# Reading nanobody substitutions against a putative excisionase

The target is a putative excisionase from Blastococcus, possibly one domain of it: MGDPQPLREVSVVDRLLLTPEEAAEVLRVGRTTVYALMKSGELRPVHIGRSCRISQAELDRYVRRLEASSSRPQPSPDAA

The starting nanobody, numbered sequentially like the target, is: EVQLVESGGGLVQAGGSLRLSCVASGIISSNSIMAWYRQPPGNERDWVATIFSGHTLYADSVKGRFTVSRDNAKNTLYLQMNSLEPEDTATYYCWDLLNKIWGQGTLVTVSS

This is the structural model for those sequences.
């Protein structure tokens, strides 16, 4: 019982957007930190109605910048 | 329907290695965000590692010893655990962040 119905947002488009809470989980920071990053412009959210979301592409961009600015610009250990 | 099944846990001596697997029984996009968590006996579930969009992130306590990877053709997430310590003893869980699905866990016991 975990098979998403066709109407669930399991498509690539629907899973391109994360809530601030999900972004916090990915980055392993507190939710208030994610909101601060959005306010400072370091994470660039999108809004869908009242909902605030962070795209996977934006999260990817943020992590790349974090890795470059705080250490050597090395990708993950399994990058070829 | 997506289910996650972890395997590869067991009893190992300190300094040893184990490779955990997490097999998805449904269809998971290659862009899924997957993570490993662990729950030590009597403690809360702790984050271990995440893989998303080509990035791998690790908890400080496992950096350099654990490696997360995935094989999209097999819908399988791996956790290679080297230089195991007694503090690594825990039930290890696979987490699909976007679908909000936990696996059932696989027990790793590291004896000193």
């Amino acid at each position: 019982m975990g098979d998403p119905q066709p109407l669930r947002e399991v498509s690539v488009v629907d899973r391109l957007l994360l809530t601030p809470e999900e972004a916090a989980e990915v980055l392993r920071v507190g939710r208030t930190t994610v909101y601060a990053l959005m306010k400072s412009g370091e994470l660039r959210p999108v809004h869908i109605g009242r909902s605030c979301r962070i795209s996977q592409a934006e999260l990817d961009r943020y992590v790349r910048r974090l890795e470059a600015s705080s250490s050597r610009p090395q990708p993950s250990p399994d990058a070829a | 329907e997506v289910q996650l099944v972890e395997s590869g846990g067991g009893l190992v001596q300190a300094g040893g290695s184990l490779r955990l697997s997490c097999v998805a029984s449904g269809i998971i996009s290659s862009n899924s965000i997957m993570a490993w968590y662990r729950q030590p006996p009597g403690n809360e579930r702790d984050w271990v590692a995440t893989i998303f969009s080509g990035h791998t992130l690790y908890a400080d306590s496992v950096k350099g010893r654990f490696t997360v990877s995935r094989d999209n053709a097999k819908n399988t997430l791996y956790l290679q655990m080297n230089s195991l310590e007694p503090e690594d003893t825990a039930t290890y869980y696979c987490w699909d962040l976007l679908n909000k699905i936990w696996g059932q866990g696989t027990l790793v016991t590291v004896s000193s």

All structures and binding effects described here come from computation, not from measurement.

## Step 1

With I33T in CDR1 and L57V in CDR2, the nanobody's predicted affinity falls sharply. Its I33 originally rests against target L18, V26 and Q56, while its L57 only grazes target V26. The variant cannot be placed reliably. A smaller, polar threonine may cover this largely hydrophobic patch poorly, although neither substitution is tested alone.

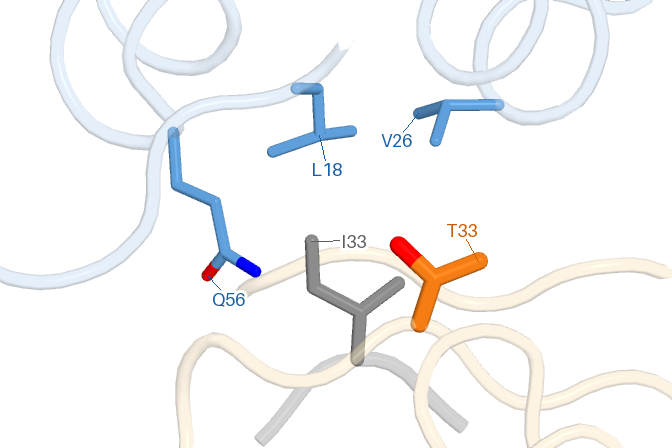
I33T near target L18, V26 and Q56, with the old side chain gray, the new one orange and target residues blue. Dashes in these pictures mark polar contacts in a single prediction; the text goes by what most predictions agree on, which may be fewer bonds.

## Step 2

I33K and the CDR3 substitution W95M make the nanobody less likely to bind, by the model. No dependable pose emerges. Lysine would bring a charge to the hydrophobic patch under binder I33, and methionine lacks the ring NH with which binder W95 can hydrogen-bond to target E25. Either could be costly.

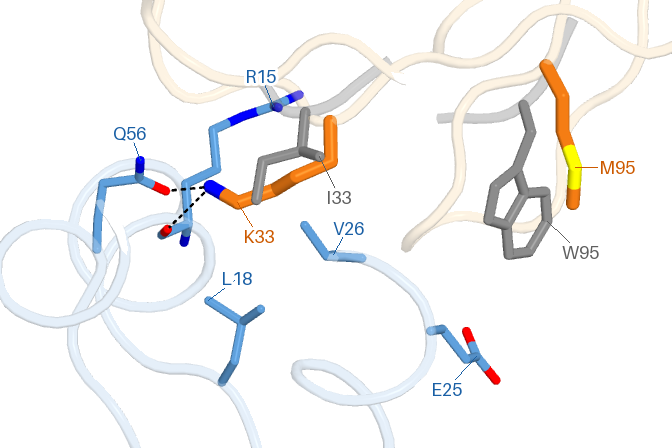
I33K and W95M with target R15, L18, E25, V26 and Q56.

## Step 3

Predicted affinity falls with H55W in CDR2 and L98Y in CDR3. Binder H55 hydrogen-bonds to target D60 and lies against V63 and R64 on the same helix, while binder L98 touches target R15 and L18. Both replacements are bulkier, but the variant's position is too uncertain to show whether crowding is responsible.

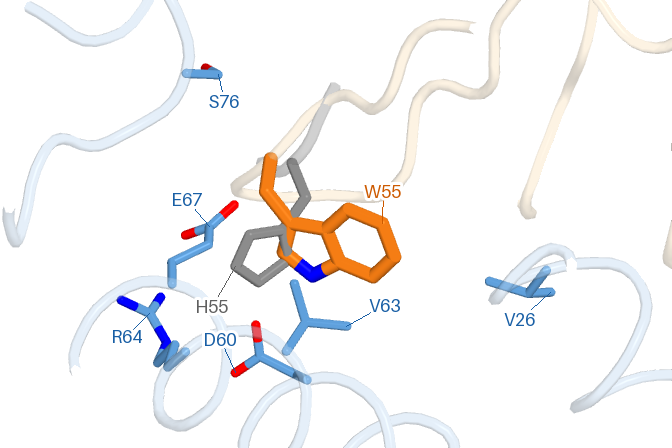
H55W laid onto the earlier design's pose, near target D60, V63, R64 and E67.

## Step 4

N31Q in CDR1 and N99R in CDR3 raise predicted affinity. Binder residue 31 only brushes target Q56 before and after. Binder N99 has no steady partner, and its replacement sits near target R15, a like charge that would ordinarily repel it. These contacts do not explain the gain. The variant becomes the parent sequence, on which further substitutions are made.

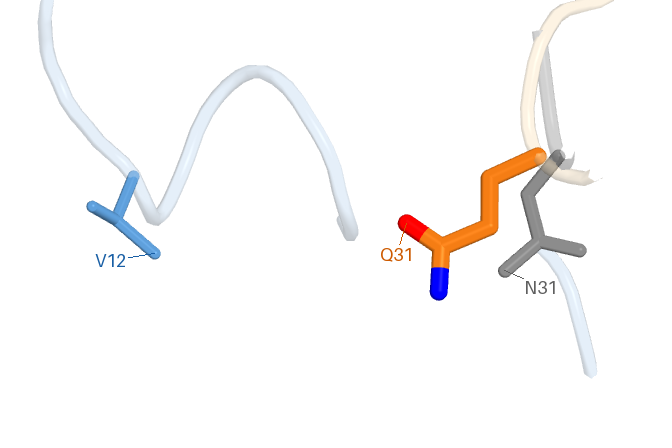
N31Q shown with target V12.

## Step 5

The CDR2 pair F52Y and S53A is less likely to bind than the parent sequence, by the model. Binder Y52 keeps the phenylalanine's contacts with target V26, L59 and D60, and binder residue 53 remains marginal. The contacts barely change, though an added hydroxyl may be unwelcome beside valine and leucine.

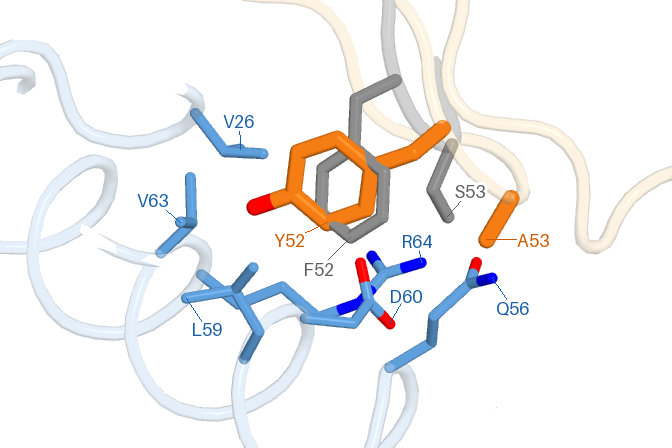
F52Y and S53A near target V26, L59, D60 and R64.

## Step 6

Combining H55Y with K100R in CDR3 lowers predicted affinity. In the parent sequence, H55 hydrogen-bonds to target D60 and E67. Tyrosine makes neither bond and leans on target V63 and E67, leaving R64. Meanwhile, the salt bridge from binder residue 100 moves from target E22 to E25. The weaker engagement around target D60 may matter, but the two effects cannot be separated.

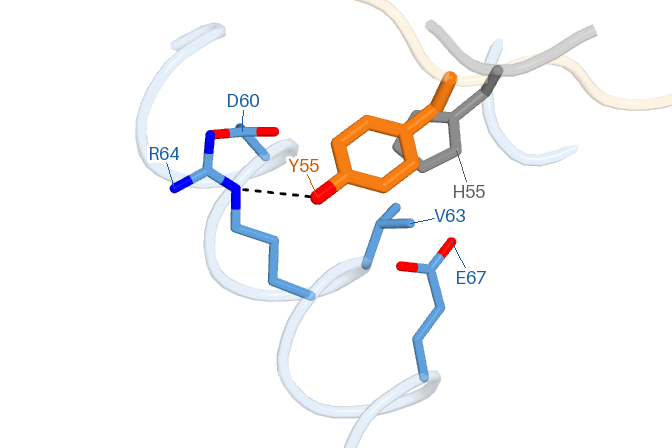
H55Y beside target D60, V63, R64 and E67.

## Step 7

By the model, L98M with R99Y is less likely to bind. Methionine keeps the leucine's contact with target R15, and tyrosine replaces a like-charge encounter with a hydrogen bond to that arginine. However, the pose shifts: binder H55 leaves target R64, and binder L97 trades target V26 for L18. An attractive local bond may be outweighed by movement elsewhere.

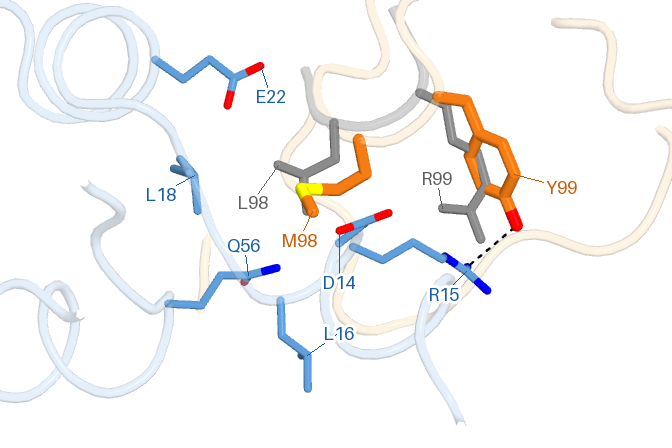
L98M and R99Y near target D14, R15, L18 and E22.

## Step 8

F52R with H55Y brings a steep fall in predicted affinity. The complex has no trustworthy arrangement. Arginine would put a charge where binder F52 covers target V26 and L59, a poor match despite the nearby acidic D60. H55Y also appears in step 6, so it may share the blame.

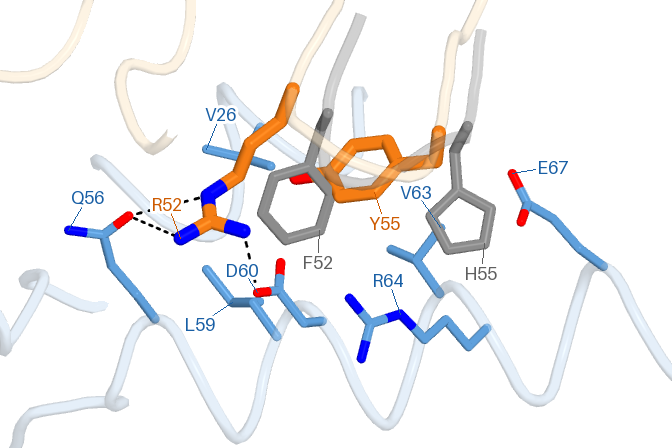
F52R and H55Y near target V26, L59, D60 and V63.

## Step 9

Paired with L98I, F52R leaves the nanobody far less likely to bind, by the model. The pose is again unresolved. Isoleucine keeps a hydrophobic side chain at the position facing target R15, so suspicion rests mainly on replacing the binder's ring at 52, the change shared with step 8.

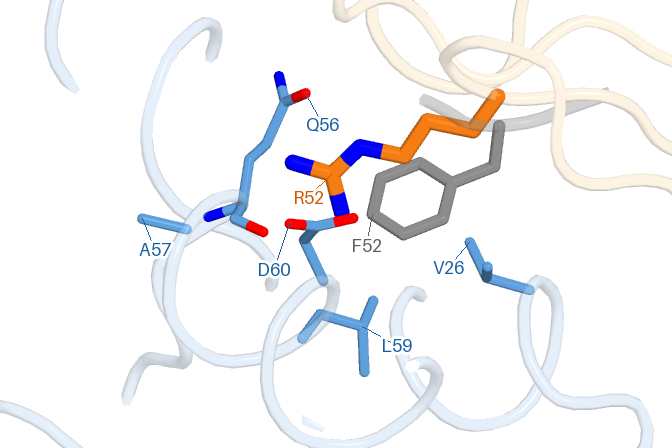
F52R laid onto the earlier design's pose, near target V26, L59 and D60.

## Step 10

Predicted affinity drops steeply with the CDR3 substitutions L97E and L98R. Binder L97 lies across target E22, E25 and V26. Glutamate retains the V26 contact but brings its negative charge close to both acids, which probably repel it. Binder R98 still touches target R15. The pose shifts, and the nanobody's framework residue Y37 loses its hydrogen bond to target R28.

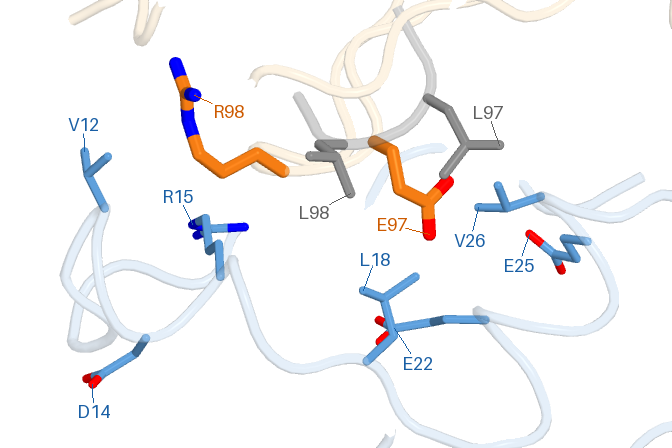
L97E and L98R with target R15, E22, E25 and V26.

## Step 11

F52L together with L98E is much less likely to bind, by the model. No reliable pose is found. Leucine is hydrophobic but may not cover target V26 and L59 as a flat ring does. Glutamate could in principle pair with target R15, yet any such benefit fails to rescue the combination.

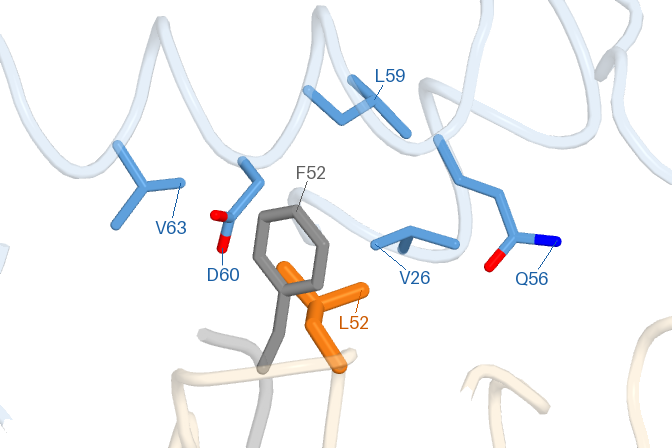
F52L near target V26, L59, D60 and V63.

## Step 12

Under L97V and K100Q, predicted affinity falls. The shorter binder V97 touches target E25 but no longer E22 or V26. Neutral binder Q100 loses the salt bridge to target E22 and finds no steady replacement. Binder Y37 also loses its bond to target R28. Reduced coverage of this acidic helix plausibly explains the decline.

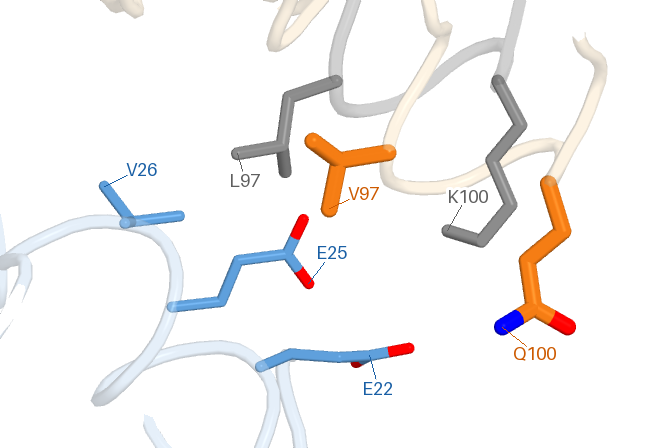
L97V and K100Q beside target E22, E25 and V26.

## Step 13

S53Y and H55I, both in CDR2, produce a large fall in predicted affinity. Binder S53 sits at the edge of target D60 and R64, where a tyrosine might not fit, and isoleucine cannot make the side-chain hydrogen bonds of binder H55. With the variant's placement uncertain, neither explanation can be checked here.

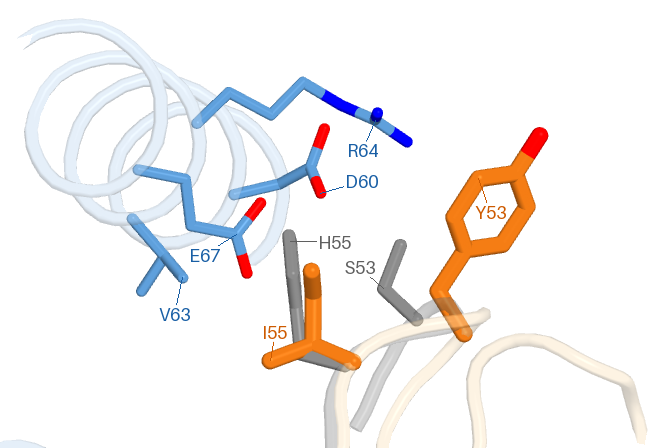
S53Y and H55I laid onto the earlier design's pose, near target D60, V63, R64 and E67.

## Step 14

With Q31L and L98F, the nanobody is more likely to bind, by the model. Where glutamine only skims target Q56, binder L31 settles against target D14 and L16 and hydrogen-bonds to Q56 through its backbone. Binder F98 extends the leucine's R15 contact to target D14, L18 and E22.

Target D14 also gains a hydrogen bond from binder S32 and a salt bridge from binder R99. A fuller grip on this target loop seems to outweigh the approach of the binder's acidic D96 to D14 and the loss of contact between binder L97 and target V26. Both substitutions join the parent sequence.

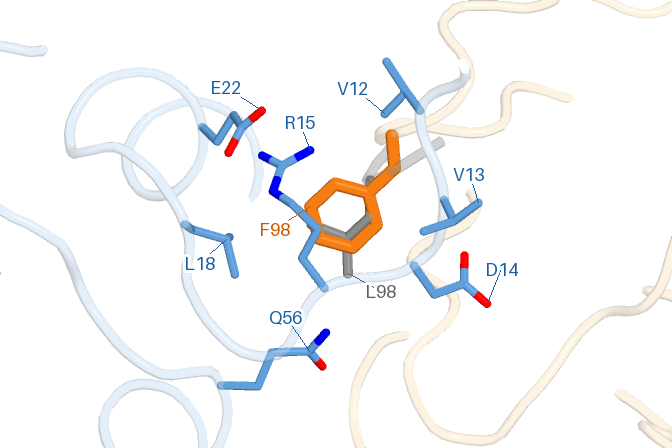
L98F near target D14, R15, L18 and E22.

## Step 15

Predicted affinity falls heavily with H55F and L97Y. Phenylalanine cannot reproduce the hydrogen bond from binder H55 to target D60, and tyrosine adds bulk and a hydroxyl where binder L97 meets target E22 and E25. The variant has no convincing pose, leaving the cause open.

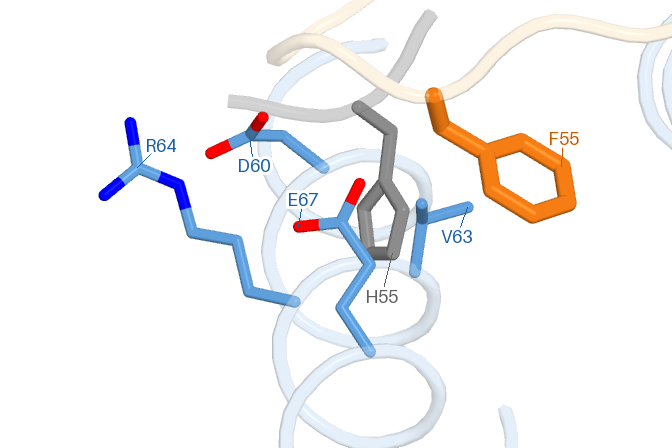
H55F beside target D60, V63, R64 and E67.

## Step 16

H55L with L57M leaves predicted affinity about the same. Binder L55 gives up the hydrogen bond to target D60 but lies against D60, V63 and R64. Binder residue 57 moves from target V26 and V63 to L27. Packing can apparently stand in for the histidine's bond, at least in this pairing. The parent sequence is kept.

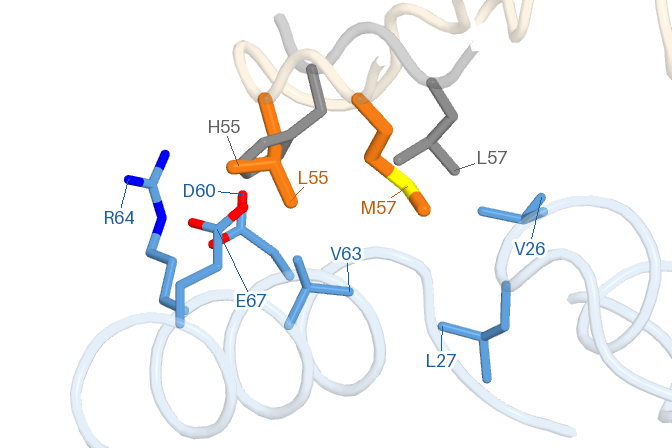
H55L and L57M with target V26, L27, D60, V63 and R64.

## Step 17

Predicted affinity rises with H55I and L97F. Binder I55 exchanges the histidine's hydrogen bond for packing along target D60, V63 and R64, while binder S53 and the backbone of binder G54 now hydrogen-bond to D60. Binder F97 keeps target E22 and E25 and also reaches V26.

These gains seem to outweigh two losses: binder W95's bond to target E25 and binder F98's contact with target E22. Since H55I also appears in step 13, that decline may stem from S53Y or the different background. H55I and L97F are both carried into the parent sequence.

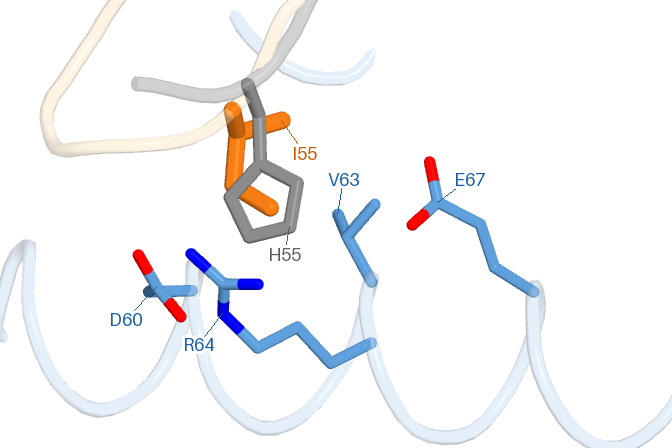
H55I beside target D60, V63, R64 and E67.

## Step 18

L31S with I55H makes binding far less likely, by the model. Binder S31 keeps the backbone bond to target Q56 but loses the packing against D14 and L16. The restored histidine touches target V63 and bonds to E67, while binder S53 and G54 lose their bonds to target D60. Loosening both sites together probably accounts for the large fall.

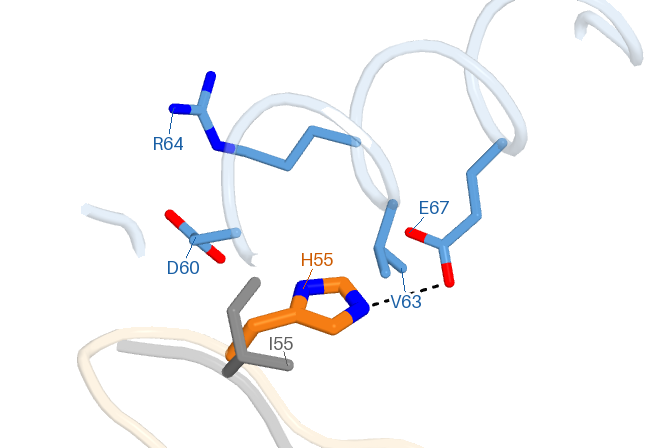
I55H beside target D60, V63, R64 and E67.

## What this target wants from a binder

The best design comes from step 17 and carries N31L, H55I, L97F, L98F and N99R. Its modelled interface is confident, and its predicted affinity is far above that of the starting nanobody.

Its sequence is: EVQLVESGGGLVQAGGSLRLSCVASGIISSLSIMAWYRQPPGNERDWVATIFSGITLYADSVKGRFTVSRDNAKNTLYLQMNSLEPEDTATYYCWDFFRKIWGQGTLVTVSS

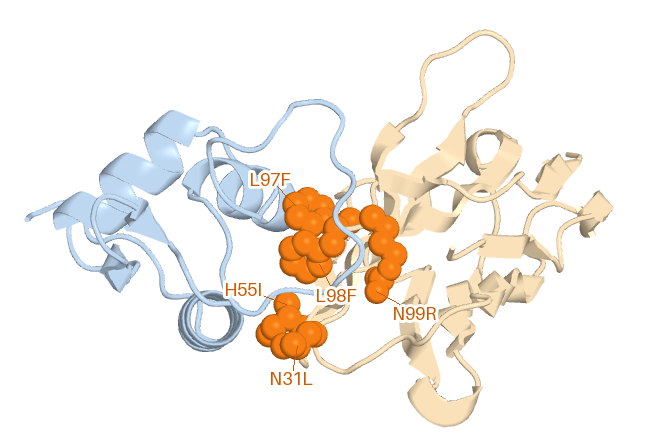
The whole final complex, with the target pale blue, the binder pale orange and side chains that differ from the start as orange spheres.

The predictions favor hydrophobic cover around target V26, supplied by binder I33, F52 and F97. Along the target helix bearing D60, V63 and R64, they favor an aliphatic side chain at binder position 55, with small neighbors S53 and G54 providing hydrogen bonds. On the target loop from V12 to L18, they favor binder L31 and F98 for packing, while binder S29, S32 and R99 offer polar partners to target D14. The nanobody's framework residues Y37 and W47 hold target R28.

The predictions disfavor variants with a polar or charged residue at binder position 33, any tested replacement of F52, a large aromatic at 53 or 55, or an acid at 97 facing the target's glutamates. At 97 and 98, phenylalanine appears in improved designs and tyrosine in poorer ones. Because every step changes two residues, these preferences are inferences from combinations.